Reshaping a minibinder against an Immunity protein 63 domain-containing protein

The target, an Immunity protein 63 domain-containing protein from Paenibacillus: MSSMYTESQLIEQIIALLQQTDIYQDDHHRMVASAFSHTWRGDLEPHIKVEPETYRIQLYERGILSVDRPTTHAEDVIYYVLEEIIFATVHIGLLRKYEVNNRDRHLQYTDAVMAEINQGVNQAFHQIGGIYEEWHLAGRRSQLHNL

The starting minibinder, 94 residues long: SRREVRRYFRSLLRRLFRRLERAGADDDSFAALFEQFYDFVEEAEDDVEDDEDGPRKLRRQRRFMYRYLRNMFYYYGDRAQFRELLRALFRRLR

The two are predicted to dock like this:
Amino acid sequence: MSSMYTESQLIEQIIALLQQTDIYQDDHHRMVASAFSHTWRGDLEPHIKVEPETYRIQLYERGILSVDRPTTHAEDVIYYVLEEIIFATVHIGLLRKYEVNNRDRHLQYTDAVMAEINQGVNQAFHQIGGIYEEWHLAGRRSQLHNL
Amino acid sequence: SRREVRRYFRSLLRRLFRRLERAGADDDSFAALFEQFYDFVEEAEDDVEDDEDGPRKLRRQRRFMYRYLRNMFYYYGDRAQFRELLRALFRRLR
Repeated sequence: MSSMYTESQLIEQIIALLQQTDIYQDDHHRMVASAFSHTWRGDLEPHIKVEPETYRIQLYERGILSVDRPTTHAEDVIYYVLEEIIFATVHIGLLRKYEVNNRDRHLQYTDAVMAEINQGVNQAFHQIGGIYEEWHLAGRRSQLHNL
Repeated sequence: SRREVRRYFRSLLRRLFRRLERAGADDDSFAALFEQFYDFVEEAEDDVEDDEDGPRKLRRQRRFMYRYLRNMFYYYGDRAQFRELLRALFRRLR
């Protein structure tokens, strides 16, 4: 019988990694858990299926399953969800920052703003270190999208 | 060129943000903006069809842009409203 991690074990591992970063927030447990939801399926959000002998990384685009990547390595699942949460947290945090500091309440995506987002994501992965930092710098999320 | 395509998608995010700001984020304004966005992405895909890897690269860039758009709606708009808008757009685009 395969020794796949349970959904709860995967969630706890992802939360433990997020807790190593300075962007960790209480809402992360809910965000991570939503990637494993059986009843809600967000478009363009990670959906993870834990099967008896494999994991499946899934992404829906416009209601159509566009990514359906099987893997036996829990680290692929952990990385895919982790990267999504880190990106969302950094990006939304920057939207809040500029809203507080700017009466116009909009963010212009200049090269400087894009670099600021990338730096925040890079820093979070640096705080985690190990294979997840290496995979982030190698662009592995894009590689996982290829079938 | 791929540099031009990336610069163009960045410009699109800026235009979309300005339109969301002007529209005041009501349901009809979001639907119209998403419709224009999807039509524009489809047109851009046609423009790169000569490139052997063009459709795959455009799909990758589209996924990247959708993540930004999704987060903007999570921050500026109601999540349930965003889901209903997205469902309506997907029904129309299927």

The site combines a largely nonpolar helical surface (target F87, A88, H91, I92, L95 and M114) with nearby acids (target E45, E61, E83 and E84). The binder lays helix 3 across it, meeting the nonpolar part mainly with aromatic rings and the acids mainly with arginines. Every structure and binding outcome here is computed, and none has been measured. Each step applies swaps to the parent, meaning the best design so far, and swaps always name binder residues.

1. Per the model, Y68N+R83I+F90Y probably lowers affinity for the target. In the parent, binder Y68 on helix 3 nestles among target F87, H91, Y109, M114 and I117, while the other two positions, on helix 4, make no lasting contact. The variant cannot be placed reliably. A small polar amide is a plausible mismatch for that nonpolar patch, though the swap is not tested alone.

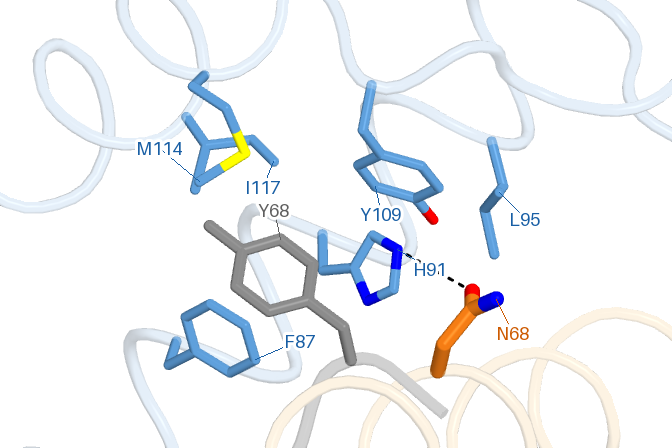
Y68N beside target F87, H91, Y109 and M114, with the old side chain gray, the new one orange and target residues blue. In every panel, a dashed line is a polar contact in that particular model; the description keeps to bonds found in a majority of the models.

2. For R14V+R62E+Y74H, the predicted effect on binding is unfavorable. The parent's R62 forms a salt bridge with target E61, its Y74 hydrogen-bonds to target E45, and its R14 has no regular partner. No trustworthy pose emerges for the variant. Putting an acid opposite target E61 could turn attraction into repulsion, but the other swaps may contribute.

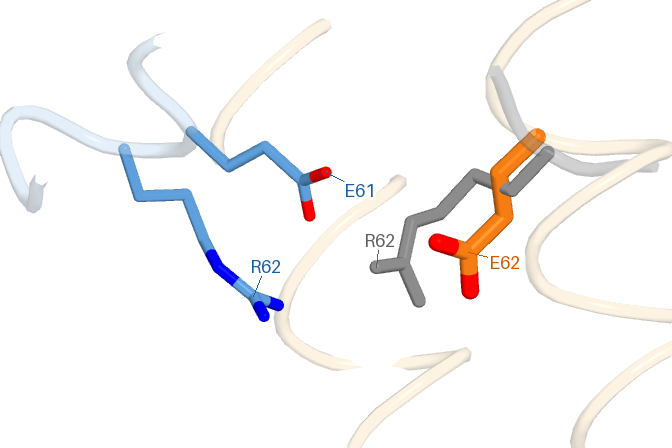
Binder R62E near target E61 and R62.

3. With F17Q+Y74N+F90Y in place, the target is expected to be engaged about as well as by the parent. The shorter N74 gives up the hydrogen bond to target E45, and binder positions 17 and 90 lack stable contacts before and after. That hydrogen bond therefore looks dispensable.

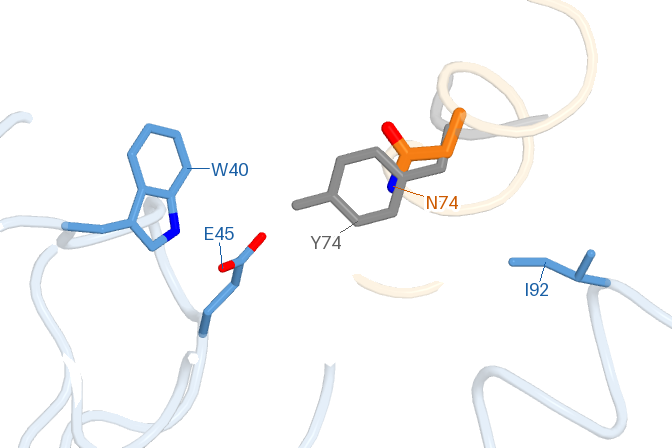
Y74N with target W40, E45 and I92.

4. The R62Q+R63Q+R94E variant, set against the parent, is modelled as a roughly equivalent binder. The glutamines replace helix 3 arginines that pair with target E61, while binder R94 sits free at the chain's end. Those charges may be expendable, but the variant's placement is uncertain, so contacts cannot explain the tie.

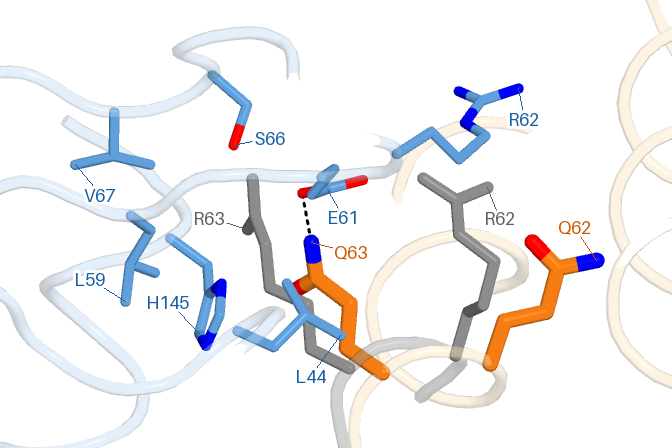
R63Q and R62Q near target L44, E61, S66 and H145.

5. The model suggests that Y68L+Y74E+F90Y probably leaves affinity unchanged. The binder shifts, and L68 retains only target H91 from the tyrosine's broad contact. Binder E74 trades the hydrogen bond with target E45 for a salt bridge to target R30, binder F64 picks up target F87, and position 90 stays unengaged. Gains and losses may cancel.

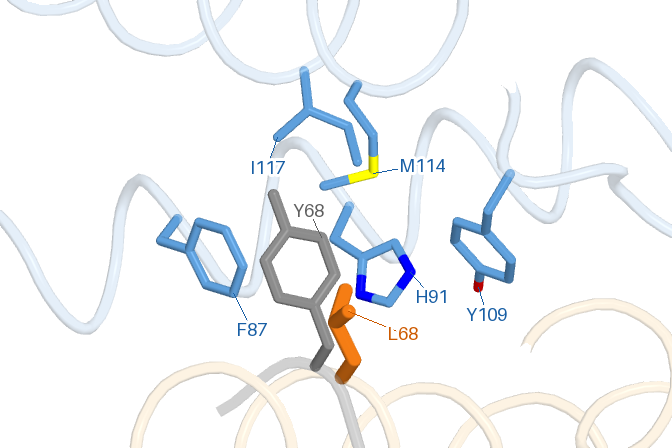
Y68L among target F87, H91, Y109, M114 and I117.

6. The computed call on F64L+Y75F is neutral. In a shifted pose, binder L64 loses the contact with target M114. Binder F75 still rests on target L95 and R96 but leaves I92 and E99, having no hydroxyl to offer the glutamate. The ring alone seems adequate here.

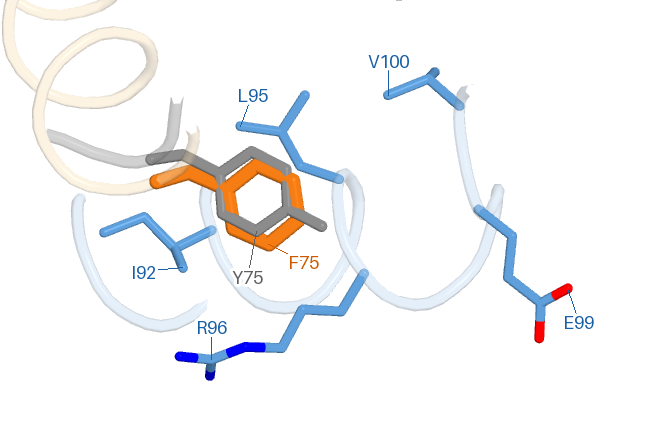
Y75F against target I92, L95, R96 and E99.

7. With E21H+R67Y+R94Y, predicted engagement of the target is worse than the parent's. Binder R67, on helix 3, bridges to target E83 and E84 and lies against F87 and R141, despite the latter's like charge. Binder E21 and R94 have no settled contacts, and the variant has no dependable pose. Tyrosine cannot supply a positive charge for the acid pair, making R67Y the likeliest cause.

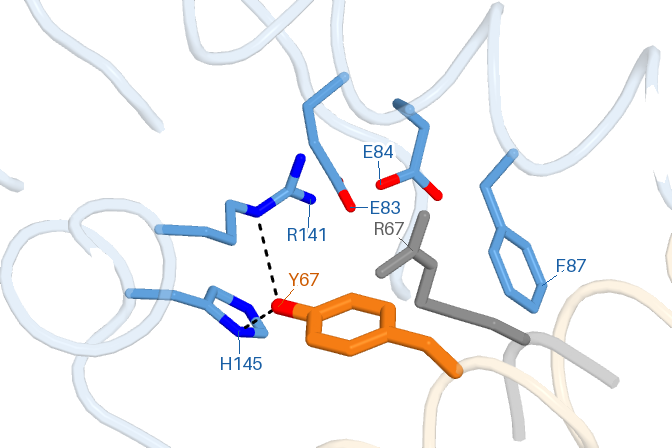
R67Y near target E83, E84, F87 and R141.

8. Compared with the parent, R10S+R62S+R70Y is predicted to be a weaker binder. The parent's R70 pairs with target E84, hydrogen-bonds to the backbone of target L44 and leans on E45. Binder R62 pairs with target E61, and binder R10 only grazes target Y109. The new pose is unresolved, but stripping several arginines from a binder facing an acidic site may carry a cumulative cost.

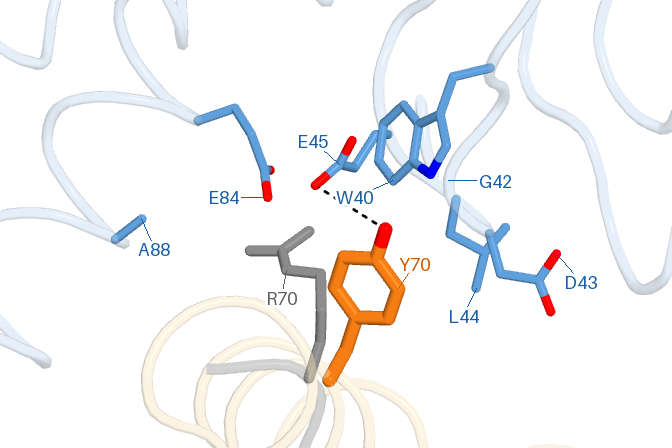
R70Y beside target D43, L44, E45 and E84.

9. According to the model, Y68H+R70L+F90M probably reduces affinity. Histidine brings a more polar ring to the patch around target F87, and leucine cannot reproduce the arginine's bonds to target E84 and the L44 backbone. Binder F90 has no firm contact to lose. With no reliable pose, either helix 3 swap, or both, could be responsible.

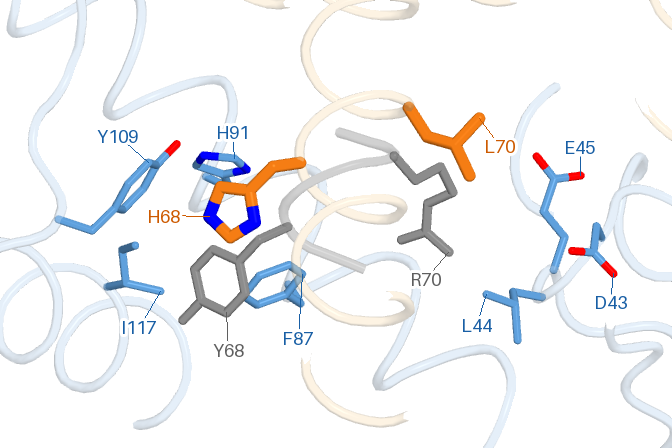
Y68H and R70L with target L44, E45, F87 and H91.

10. R67M+Y75L draws an unfavorable binding prediction. Methionine keeps a long side chain but lacks the charge that binder R67 offers target E83 and E84. Leucine removes the ring lying along target I92, L95 and R96, plus the hydrogen bond to E99. The variant's contacts are uncertain, but together with step 7 this suggests that the charge at binder position 67 matters.

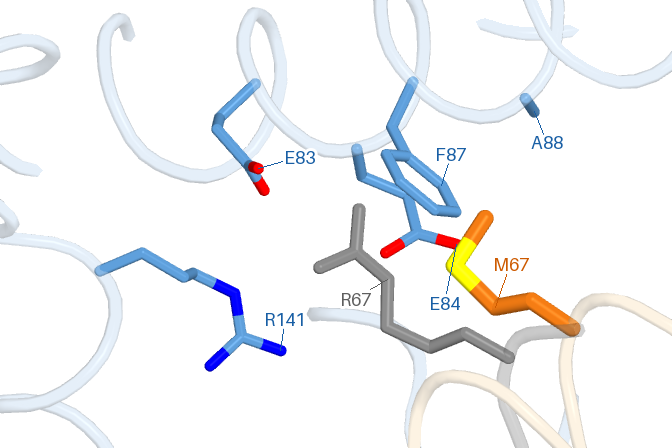
R67M near target E83, E84, F87 and R141.

11. Carrying R63H+F64W+N71M, the binder is expected to engage the target less well than the parent does. In the parent, R63 pairs with target E61, F64 touches target M114, and N71 fits against target A88, H91 and I92, hydrogen-bonding to H91. Bulkier side chains at 64 and 71 might crowd the interface, but no convincing pose is available to check that.

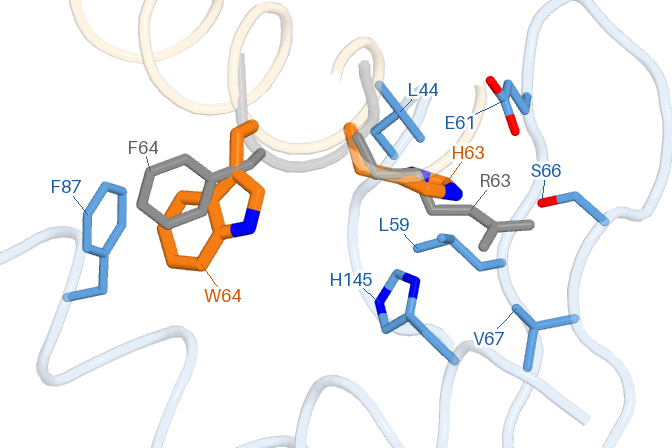
R63H and F64W with target L44, E61, F87 and H145.

12. The R70Y+F90H variant is computed to bind about as well as the parent. Binder Y70 hydrogen-bonds to target E45 in place of the bonds to E84 and L44, and binder H90 finds no partner. As the pose shifts, binder R63 reaches target S66 and binder Q81 reaches target L107, while binder E42, M72 and Y74 lose contacts. So R70Y can be tolerated, and the loss in step 8 probably involves its companion swaps.

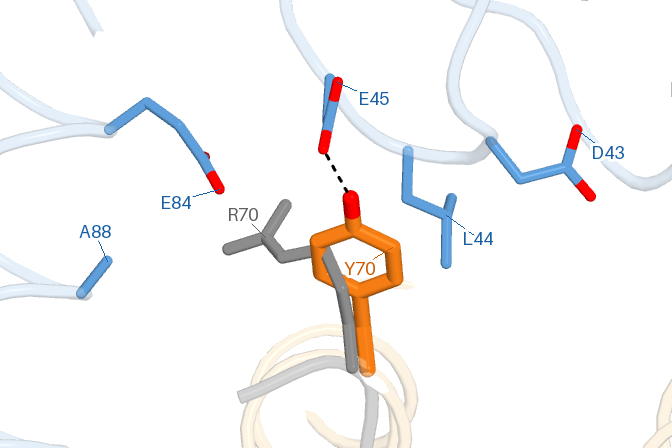
R70Y with target L44, E45, E84 and A88.

13. Per the model, Y38W+Y66V+R83W probably does not alter affinity. The parent's Y38, on helix 2, rests on target R62, its Y66 rests on target L44, and its R83 is unengaged. The variant's pose is too uncertain to explain the result. The starting design remains the parent.

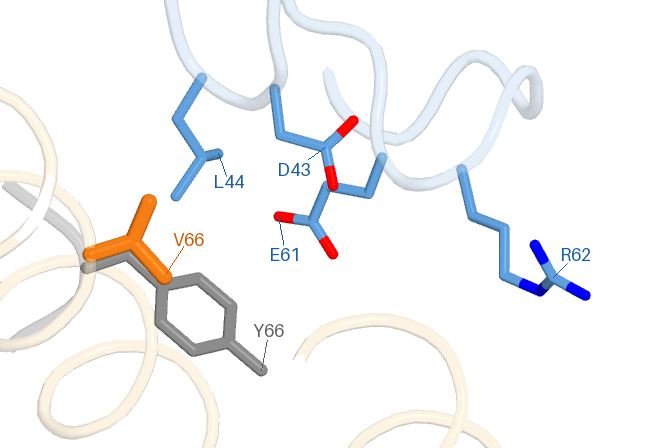
Y66V near target D43, L44, E61 and R62.

14. For R14N+F17A+M65Y, the modelled effect on binding is favorable. None of these positions has a stable contact in the parent. Now N14 on helix 1 meets target Q108 and Y109, hydrogen-bonding to the Y109 backbone, while binder A17 brushes target H106 and L107 and binder Y65 stays unengaged. Binder L13, R18 and E21 also reach this loop, though binder R70 slips off target E45. Smaller side chains plausibly let helix 1 approach. All three swaps carry forward.

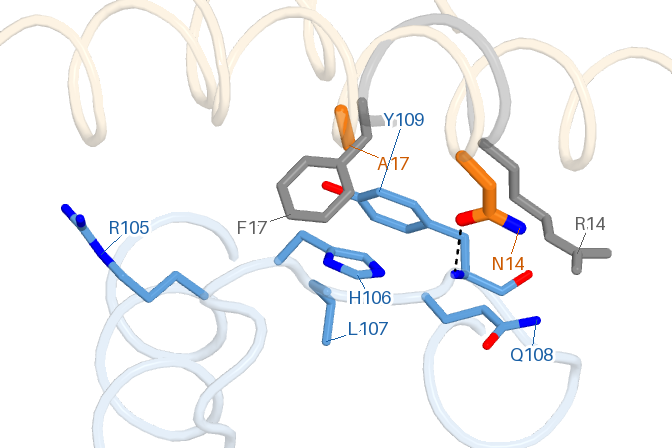
R14N and F17A beside the target loop from R105 to Y109.

15. With R18A+E21H+Y66F added, the target is predicted to be engaged better than by the parent. Binder A18 keeps the contact with target H106. Binder H21 exchanges glutamate's hydrogen bonds to target R105 and H106 for one to the R103 backbone, and lies along D104 to H106. Binder F66 adds target D43 to L44, and binder R60, R83 and L86 gain target S142, W40 and D43 respectively, while binder N14 leaves target Q108. A better fit to both loops may explain the gain, and this trio joins the parent.

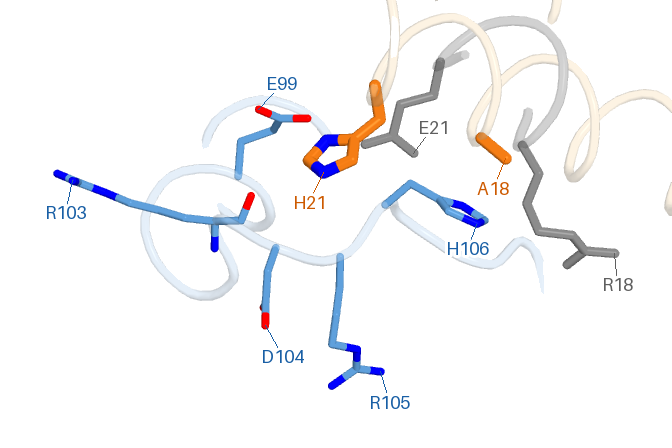
E21H and R18A with target R103, D104, R105 and H106.

16. Set against that parent, E42D+F66Y+L86M is an equivalent binder in the prediction. Binder D42 forms a salt bridge to target R62 that this parent lacks, the restored Y66 hydrogen-bonds to target D43, and binder M86 touches D43 as leucine does. The added polar bonds bring no evident benefit, perhaps because they replace bonds to water. The swaps are not kept.

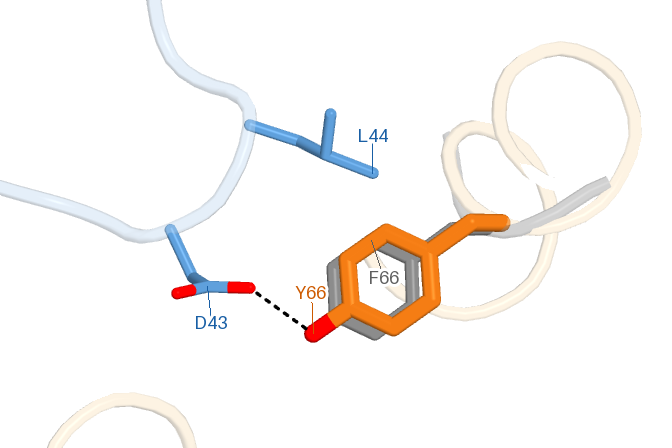
F66Y beside target D43 and L44.

17. By the model's estimate, R83V+L93F probably has little effect on affinity. On helix 4, V83 sits against target W40 as the arginine does, suggesting that this contact needs no charge. Binder F93 loses leucine's faint touch on target R62, and binder R60 loses its hydrogen bond to target S142. The parent stands.

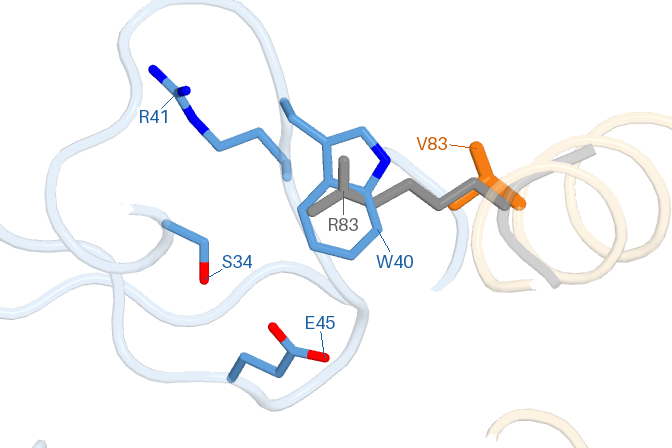
R83V near target S34, W40, R41 and E45.

18. The computed call on R60Q+Y68L is strongly favorable. Binder Q60 lies against target S142 and N146, replacing arginine's hydrogen bond to S142. Binder L68 keeps target F87, H91 and M114 but releases Y109 and I117. Binder F64 gains target F87, and binder R70 bonds to the target D43 backbone. A compact hydrophobe may help helix 3 settle, but Y68L also appears in neutral step 5, so the gain may depend on R60Q or the other differences between those designs. Both swaps are kept.

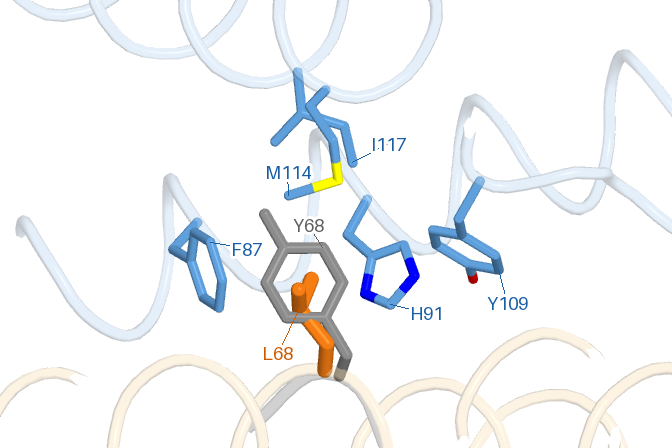
Y68L with target F87, H91, Y109, M114 and I117.

The best design overall carries R14N+F17A+R18A+E21H+R60Q+M65Y+Y66F+Y68L, has a confidently modelled interface and is predicted to bind far better than the start: SRREVRRYFRSLLNRLAARLHRAGADDDSFAALFEQFYDFVEEAEDDVEDDEDGPRKLRQQRRFYFRLLRNMFYYYGDRAQFRELLRALFRRLR

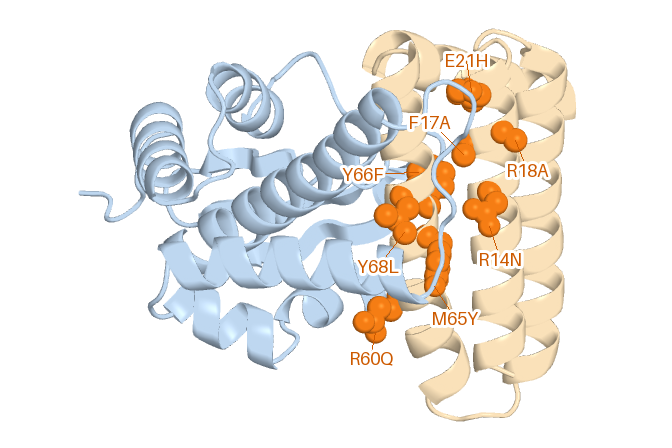
The final complex, with the target pale blue, the binder pale orange and side chains that differ from the start as orange spheres.

For this target, the predictions favor a helix 3 that matches both the acids and the nonpolar surface. Binder R67 pairs with target E83 and E84, supported by binder R70 at E84 and binder R62 and R63 at target E61. The patch around target F87, H91 and M114 suits hydrophobic side chains at binder 64 and 68, with phenylalanine and leucine in the best design. That design also keeps a compact N71 beside target H91 and an aromatic ring at 75 along target L95 and R96, and sets Q60 against target S142 and N146.

The predictions also favor reaching the target's loops. Small side chains at binder 14, 17 and 18, with histidine at 21, accompany a helix 1 that lies along target R103 to Y109, while either phenylalanine or tyrosine at binder 66 serves against target D43 and L44.

They disfavor variants that lose R67, put asparagine or histidine at binder 68, place an acid at binder 62, remove binder R10, R62 and R70 together, or add bulk at binder 64 and 71 together. Since every swap comes in a group, each of these preferences is an inference.